# Designing a nanobody against holo-[acyl-carrier-protein] synthase

A lone tryptophan sits at the end of a glycine-rich loop in holo-[acyl-carrier-protein] synthase from Actinomycetes. It belongs to a site that mixes leucines and a phenylalanine with charged side chains and accessible backbone. The binder is a 116-residue nanobody. All structures and binding effects described here are computed and would need confirming by experiment.

Target sequence: MAIRVGVDVVHISRMRRLLDQQPGLRTELFTSGERRTCGERRNGVGRLAARFAAKEAVLKAFGTGIGPRMRWIDVEIVTGALGRPSVQLYGEVAAVSARRGTQEIDVSLSHTGDVAVANAVVVTSPPDRPGEEEPSCCSS

Starting nanobody: EVQLQASGGGLVQAGGSLRLSCAASRSLVGPIGMGWYRQAPGKQRELVASITRQGTATYPDSVKGRFAISRDNAENTVYLQMNSLKPEDTAVYYCNTIGGPLGEFWGQGTQVTVSS

Residues are numbered sequentially along each chain, without an antibody numbering scheme. Each design mutates the best nanobody so far, called the parent, and is compared with it.

## R53K

In the starting nanobody, Arg53 of CDR2 lies against the target's Ile66 and hydrogen-bonds to the backbone of Gly67 and Met70. With lysine here, predicted binding is greatly reduced. No reliable pose emerges, so the cause is uncertain, although lysine keeps the charge while offering fewer hydrogen-bond donors.

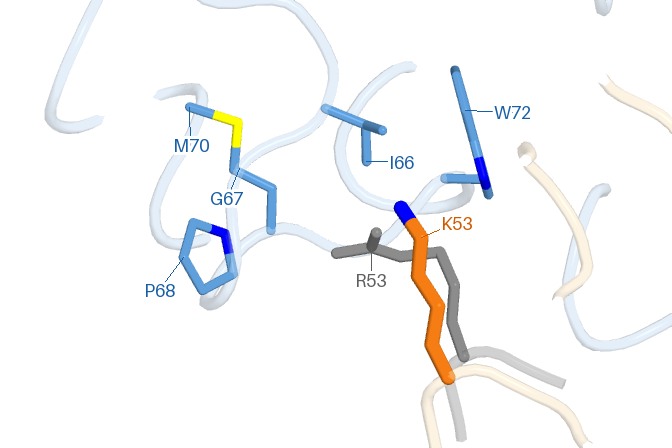
R53K overlaid on the parent's pose near target Ile66, Gly67 and Met70, with the old side chain gray, the new one orange and target residues blue. These views use one predicted model apiece and draw its polar contacts as dashes; the text counts only contacts that most of the models share.

## I32V and T58R

Ile32 of CDR1 rests on the target's Leu25, Leu29 and Phe52, while Thr58 of CDR2 hydrogen-bonds to target Gln22. Mutating them to valine and arginine gives a far poorer predicted binder, again without a dependable pose. Either a smaller hydrophobic contact or the bulky new cation could be responsible.

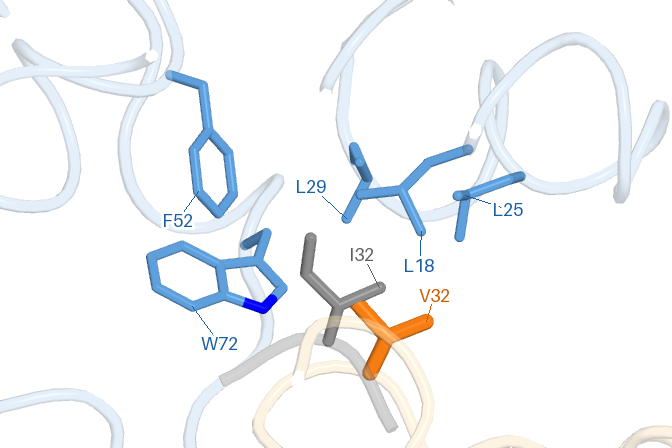
I32V with target Leu25, Leu29 and Phe52.

## P31M and R53K

Pro31 of CDR1 makes a backbone hydrogen bond to the target's Trp72. It becomes methionine, and Arg53, at the target's glycine-rich loop, again becomes lysine. Predicted binding is improved, and this design becomes the parent.

Met31 has no lasting contact, while Lys53 reproduces the arginine's interactions. The binder's Val29 now reaches target Pro68, Ile32 reaches Leu18, and Thr52 reaches Gln22. Since R53K alone fares badly, removing the rigid proline may let CDR1 settle differently, though P31M is not tested by itself.

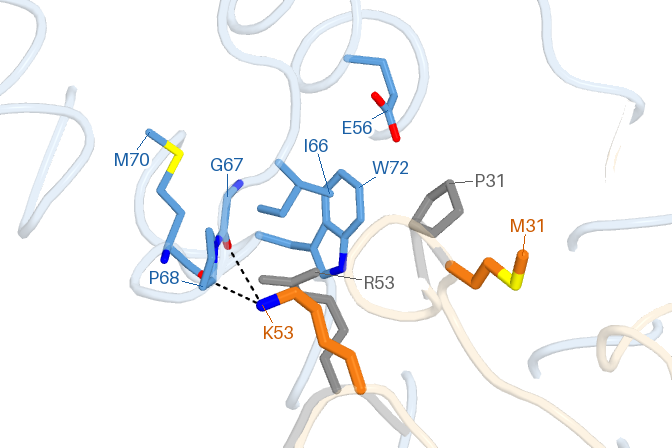
P31M and R53K with target Ile66, Gly67, Met70 and Trp72.

## Q54R and I98V

Gln54 of CDR2 leans on the target's Glu28. Ile98 of CDR3 contacts target Leu18 and makes a backbone hydrogen bond to Arg14. With arginine and valine in their places, predicted affinity is much lower.

Arg54 forms a salt bridge with Glu28 and Val98 still touches Leu18, but the pose shifts and the binder's Ile32 leaves target Leu18 and Phe52. The new ion pair apparently cannot make up for the disturbed hydrophobic packing.

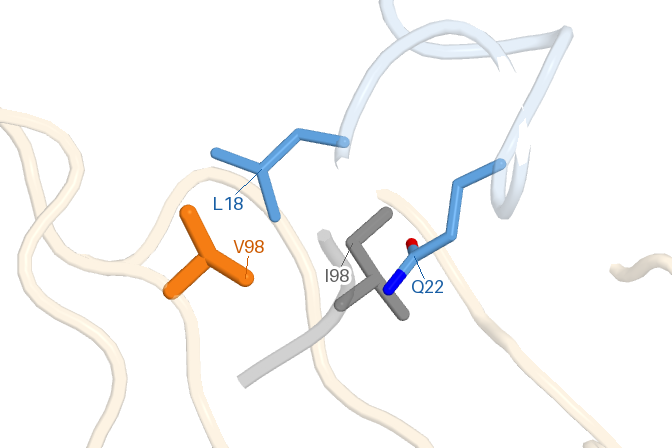
I98V near target Leu18 and Gln22, with the old binder overlaid on the new pose.

## T58D and P101S

Thr58, hydrogen-bonded to the target's Gln22, becomes aspartate, and Pro101 of CDR3, which has no persistent contact, becomes serine. The pair is predicted to stabilize the complex, and both mutations are carried forward.

In a shifted pose, Asp58 sits against target Gln22 and Pro23 and hydrogen-bonds to the backbone of Gly24. Ser101 hydrogen-bonds to target Asp8 and, through its backbone, to Glu56. Carboxylates suit backbone amides near the start of a helix, and serine offers donors that proline lacks, so either mutation could contribute.

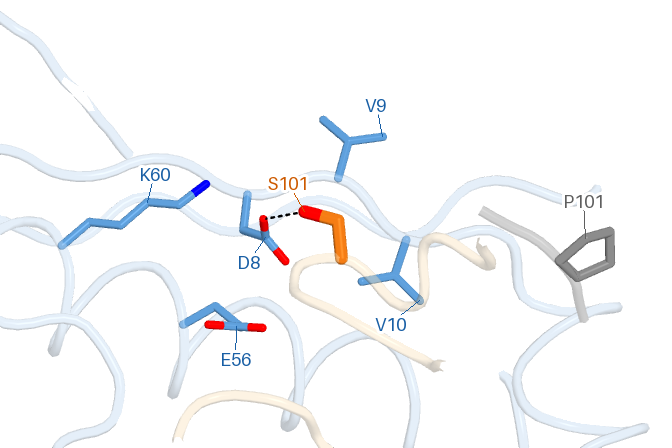
P101S near target Asp8 and Glu56, with the old binder overlaid on the new pose.

## R26Y and T52N

Arg26 of CDR1, which makes no regular contact, becomes tyrosine. Thr52 of CDR2, which touches the target's Leu25 and hydrogen-bonds to Glu28, becomes asparagine. The result is a much poorer predicted binder.

Tyr26 finds no partner, and Asn52 keeps the bond to Glu28 but loses Leu25. Threonine probably fits because it offers a hydroxyl to the acid and a methyl to the leucine, though the tyrosine may also matter.

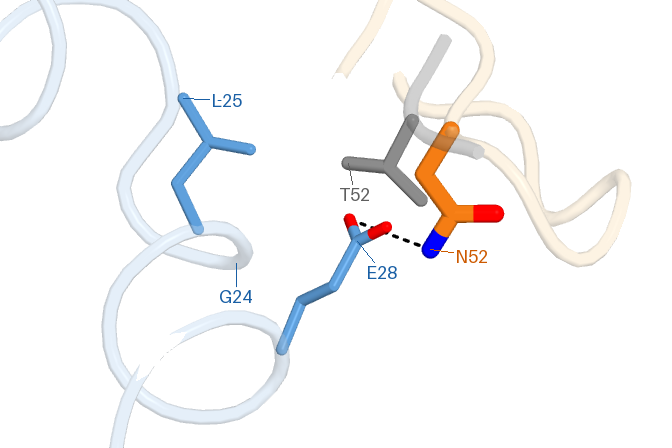
T52N with target Gly24, Leu25 and Glu28.

## S50D and L102Y

Ser50 of CDR2 adjoins the target's Gln22. Leu102 of CDR3 nestles among target Val10, Arg14, Met15, Leu18 and Phe52, with a backbone hydrogen bond to Arg14. Introducing aspartate and tyrosine, respectively, is predicted to destabilize the complex severely.

The nanobody adopts a different pose, in which Asp50 pairs with target Arg14 and Tyr102 only grazes Lys60 and Gly63. Tyrosine may be too large for the leucine's pocket, or the new acid may favor the other orientation.

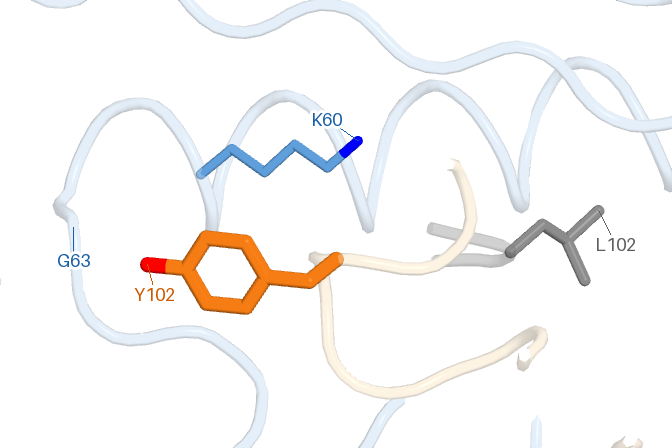
L102Y near target Lys60 and Gly63, with the old binder overlaid on the new pose.

## Q54G and I98V

Gln54 contacts the target's Glu28 through both packing and a backbone hydrogen bond, and Ile98 touches target Leu18. Trimming them to glycine and valine lowers predicted affinity. Gly54 retains only the backbone bond, while Val98 still meets Leu18. Both mutations remove surface that could be buried, and this design cannot separate their costs.

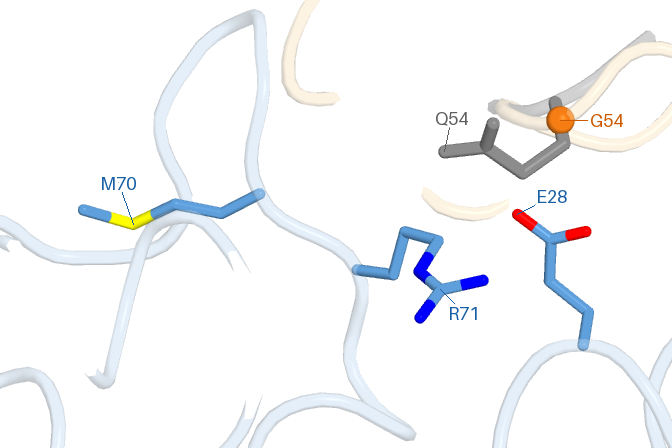
Q54G with target Glu28, Met70 and Arg71.

## R26L and L102G

Arg26, still without a steady partner, becomes leucine, while Leu102, seated in the target's hydrophobic pocket, becomes glycine. Predicted binding is sharply reduced. Leu26 remains unengaged. Gly102 keeps the backbone bond to target Arg14 but gives up all the side-chain contacts, making the emptied pocket the likelier cause.

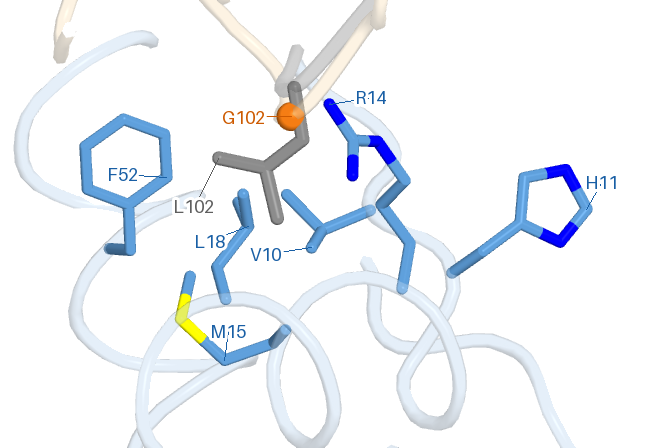
L102G with target Val10, Arg14, Met15, Leu18 and Phe52.

## R26D and I98S

Here the unengaged Arg26 becomes aspartate, and Ile98, the partner of target Leu18, becomes serine. Predicted affinity is far lower.

Asp26 gains a salt bridge with target Arg17, but the pose shifts, Ser98 merely brushes Ile66, and the binder's Thr52 loses its Leu25 contact and Glu28 hydrogen bond. A small polar side chain is probably a poor cover for Leu18.

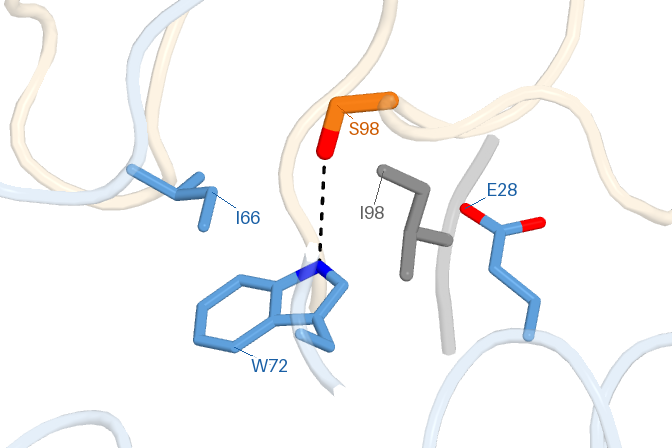
I98S near target Glu28, Ile66 and Trp72, with the old binder overlaid on the new pose.

## T56I

Thr56 of CDR2 only skims the target's Gly24 and Glu28 in the parent. Isoleucine here gives a better predicted binder, which becomes the new parent.

Ile56 lies against Gly24, although the binder's Lys53 loses a backbone bond to Glu28. Glycine leaves the helix surface uncovered, and a larger nonpolar side chain plausibly fills that space better.

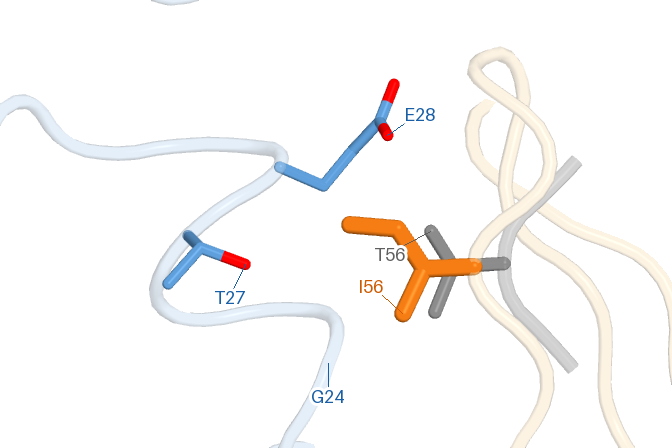
T56I with target Gly24, Thr27 and Glu28.

## I98V

Ile98, resting on the target's Leu18, is now changed to valine alone. This is predicted to destabilize the complex strongly.

Val98 still reaches Leu18, but the binder's Leu47 contact and Ser50 hydrogen bond with target Gln22 disappear, as does the contact of Ile56 with Gly24. One carbon seems to affect how the wider interface seats, which may also help explain the two earlier I98V results.

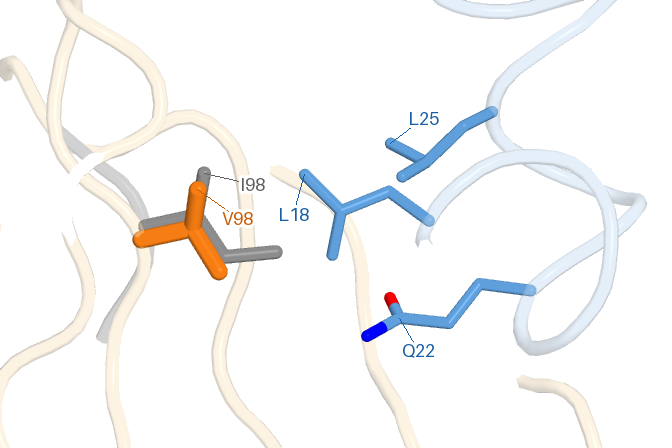
I98V with target Leu18, Gln22 and Leu25.

## Q54R and G103R

Gln54 now lies against the target's Glu28 and Arg71, and Gly103 of CDR3 is in marginal contact with target Arg14. When both become arginine, predicted binding is essentially unchanged, and the parent is retained.

Arg103 remains peripheral. Arg54 adds a salt bridge to Glu28 and a hydrogen bond to the backbone of target Thr27, but brings its charge close to Arg71. Attraction and repulsion may cancel.

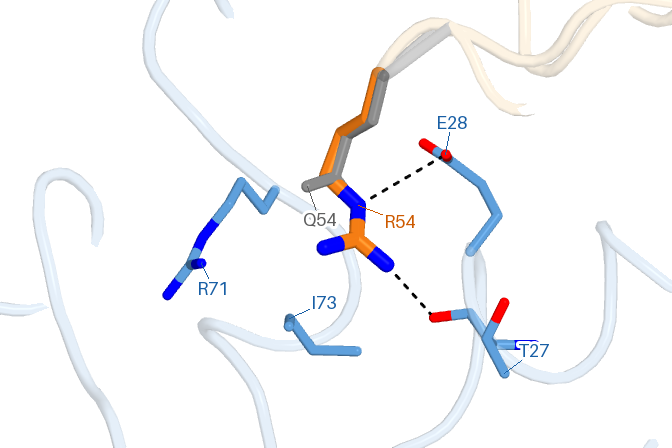
Q54R, from the design with G103R, with target Thr27, Glu28 and Arg71.

## M34L and Q54R

Met34 of CDR1, which has no consistent target contact, becomes leucine, and Gln54, beside target Glu28 and Arg71, becomes arginine. Predicted affinity stays about the same, so neither mutation is kept. Leu34 is likewise unengaged. Arg54 again bonds to the backbone of target Thr27 and crowds Arg71, this time without the salt bridge.

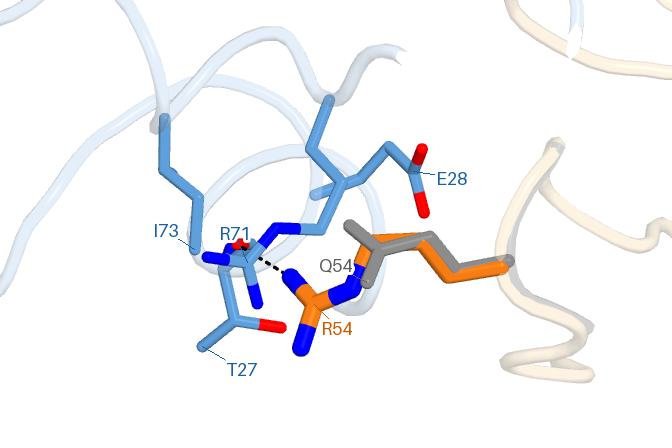
Q54R, from the design with M34L, with target Thr27, Glu28 and Arg71.

## L28I and Q54R

The binder's Leu28, another CDR1 residue without a stable contact, becomes isoleucine, alongside the same Q54R mutation next to target Glu28 and Arg71. The design is neither a better nor a poorer predicted binder, and the parent stands. Ile28 gains no partner, and Arg54 repeats its Thr27 bond and close approach to Arg71. This mixed-charge patch appears to tolerate arginine without rewarding it.

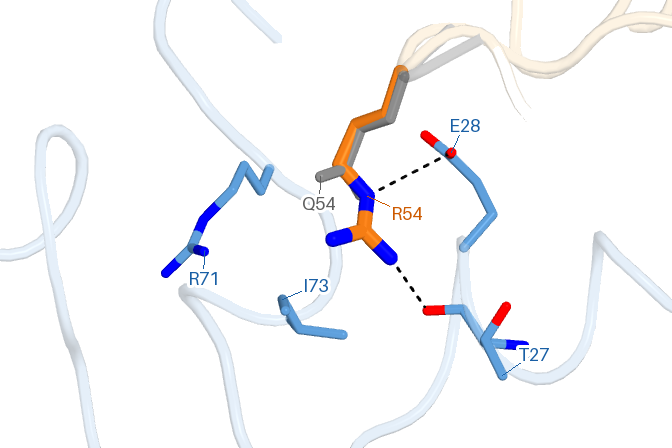
Q54R, from the design with L28I, with target Thr27, Glu28 and Arg71.

## K53R and G100T

Lys53 touches the target's Ile66 and hydrogen-bonds to the backbone of Gly67, Pro68 and Met70. It reverts to arginine, while Gly100 of CDR3, scarcely touching target Glu56, becomes threonine. Predicted binding is reduced.

Arg53 gains a backbone bond to target Glu28 but loses Ile66 and Pro68, and Thr100 only grazes Glu56 and Lys60. Lysine may fit the loop better in this parent, unlike in the starting nanobody, or threonine may constrain CDR3.

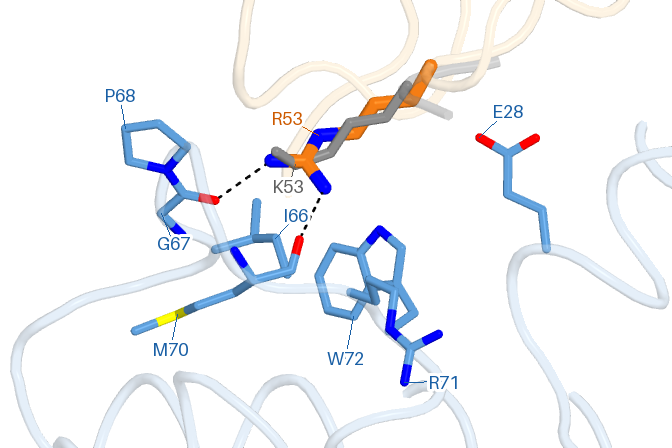
K53R with target Glu28, Ile66, Gly67, Pro68 and Met70.

## Q54D and G100R

Gln54, against the target's Glu28 and Arg71, becomes aspartate, and Gly100, at the edge of target Glu56, becomes arginine. Together they are predicted to destabilize the complex markedly.

Asp54 loses Glu28 and hardly reaches Arg71, while Arg100 makes only glancing contacts. Repulsion between Asp54 and Glu28 is a plausible cause, as is the loss of glycine's flexibility.

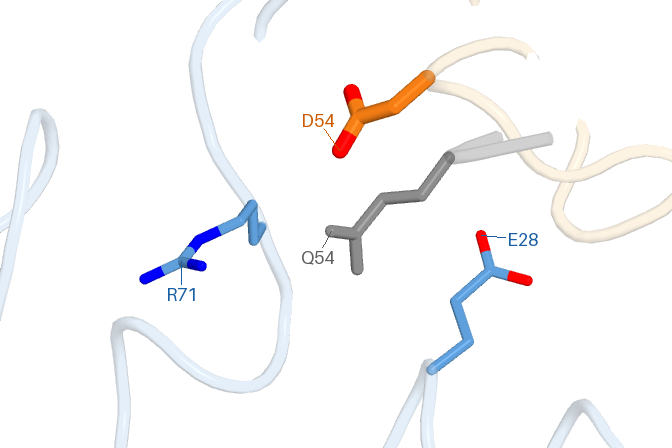
Q54D with target Glu28 and Arg71.

## I56R and S101R

Ile56 covers the target's Gly24, and Ser101 hydrogen-bonds to target Asp8 and Glu56. With arginine at both positions, predicted affinity is lower.

Arg56 keeps the Gly24 contact and adds a hydrogen bond to target Thr27. Arg101 loses both acidic partners and instead makes a backbone bond to target Arg14. Despite its complementary charge, it may be too long for the space that serine occupies.

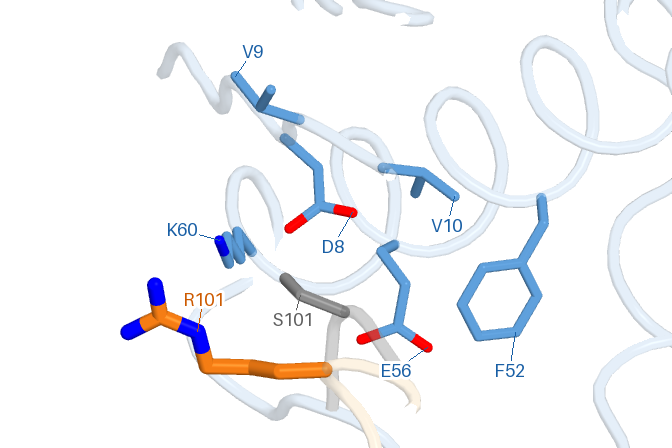
S101R with target Asp8, Glu56 and Lys60.

## What the target wants from a binder

The best design is the one produced by T56I. It carries P31M, R53K, T56I, T58D and P101S, and is a far better predicted binder than the starting nanobody, with a confidently modelled interface.

Final nanobody: EVQLQASGGGLVQAGGSLRLSCAASRSLVGMIGMGWYRQAPGKQRELVASITKQGIADYPDSVKGRFAISRDNAENTVYLQMNSLKPEDTAVYYCNTIGGSLGEFWGQGTQVTVSS

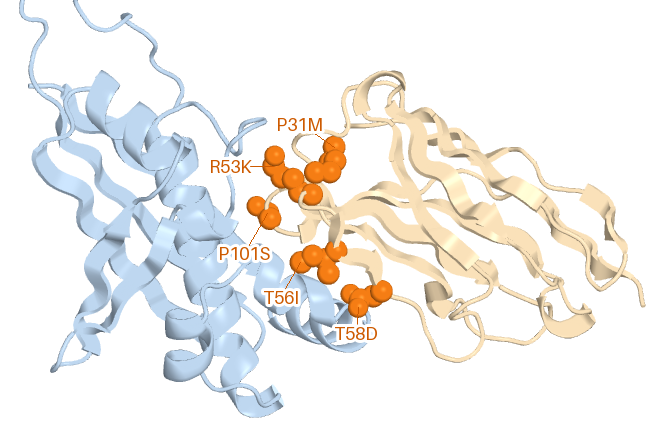
The final complex, with the target pale blue, the binder pale orange and side chains that differ from the start shown as orange spheres.

The predictions favor closely fitted aliphatic side chains at the center. The binder's Ile98 covers target Leu18, Leu102 fills the pocket between Val10, Met15 and Phe52, and Ile32 meets Phe52 and Trp72. The evidence is firmest at position 98, where even valine is costly.

Around this core they favor compact polar residues, with the binder's Thr52 at target Glu28, Asp58 at the Gly24 backbone and Ser101 at Asp8 and Glu56. Binder Lys53, accompanied by Met31, engages the backbone of the glycine-rich loop, and Ile56 supplies nonpolar cover for Gly24. Position 54 accepts glutamine or arginine, while the binder's Tyr37, Leu47 and Ser50 hold target Gln21 and Gln22.

The predictions argue against shrinking the core side chains and, less certainly because these mutations come in pairs, against tyrosine at 102, an acid at 54 or added bulk at 100 and 101. They also give little reason to pursue charge pairing alone, since none of the designs whose mutated residues form a new salt bridge improves on its parent.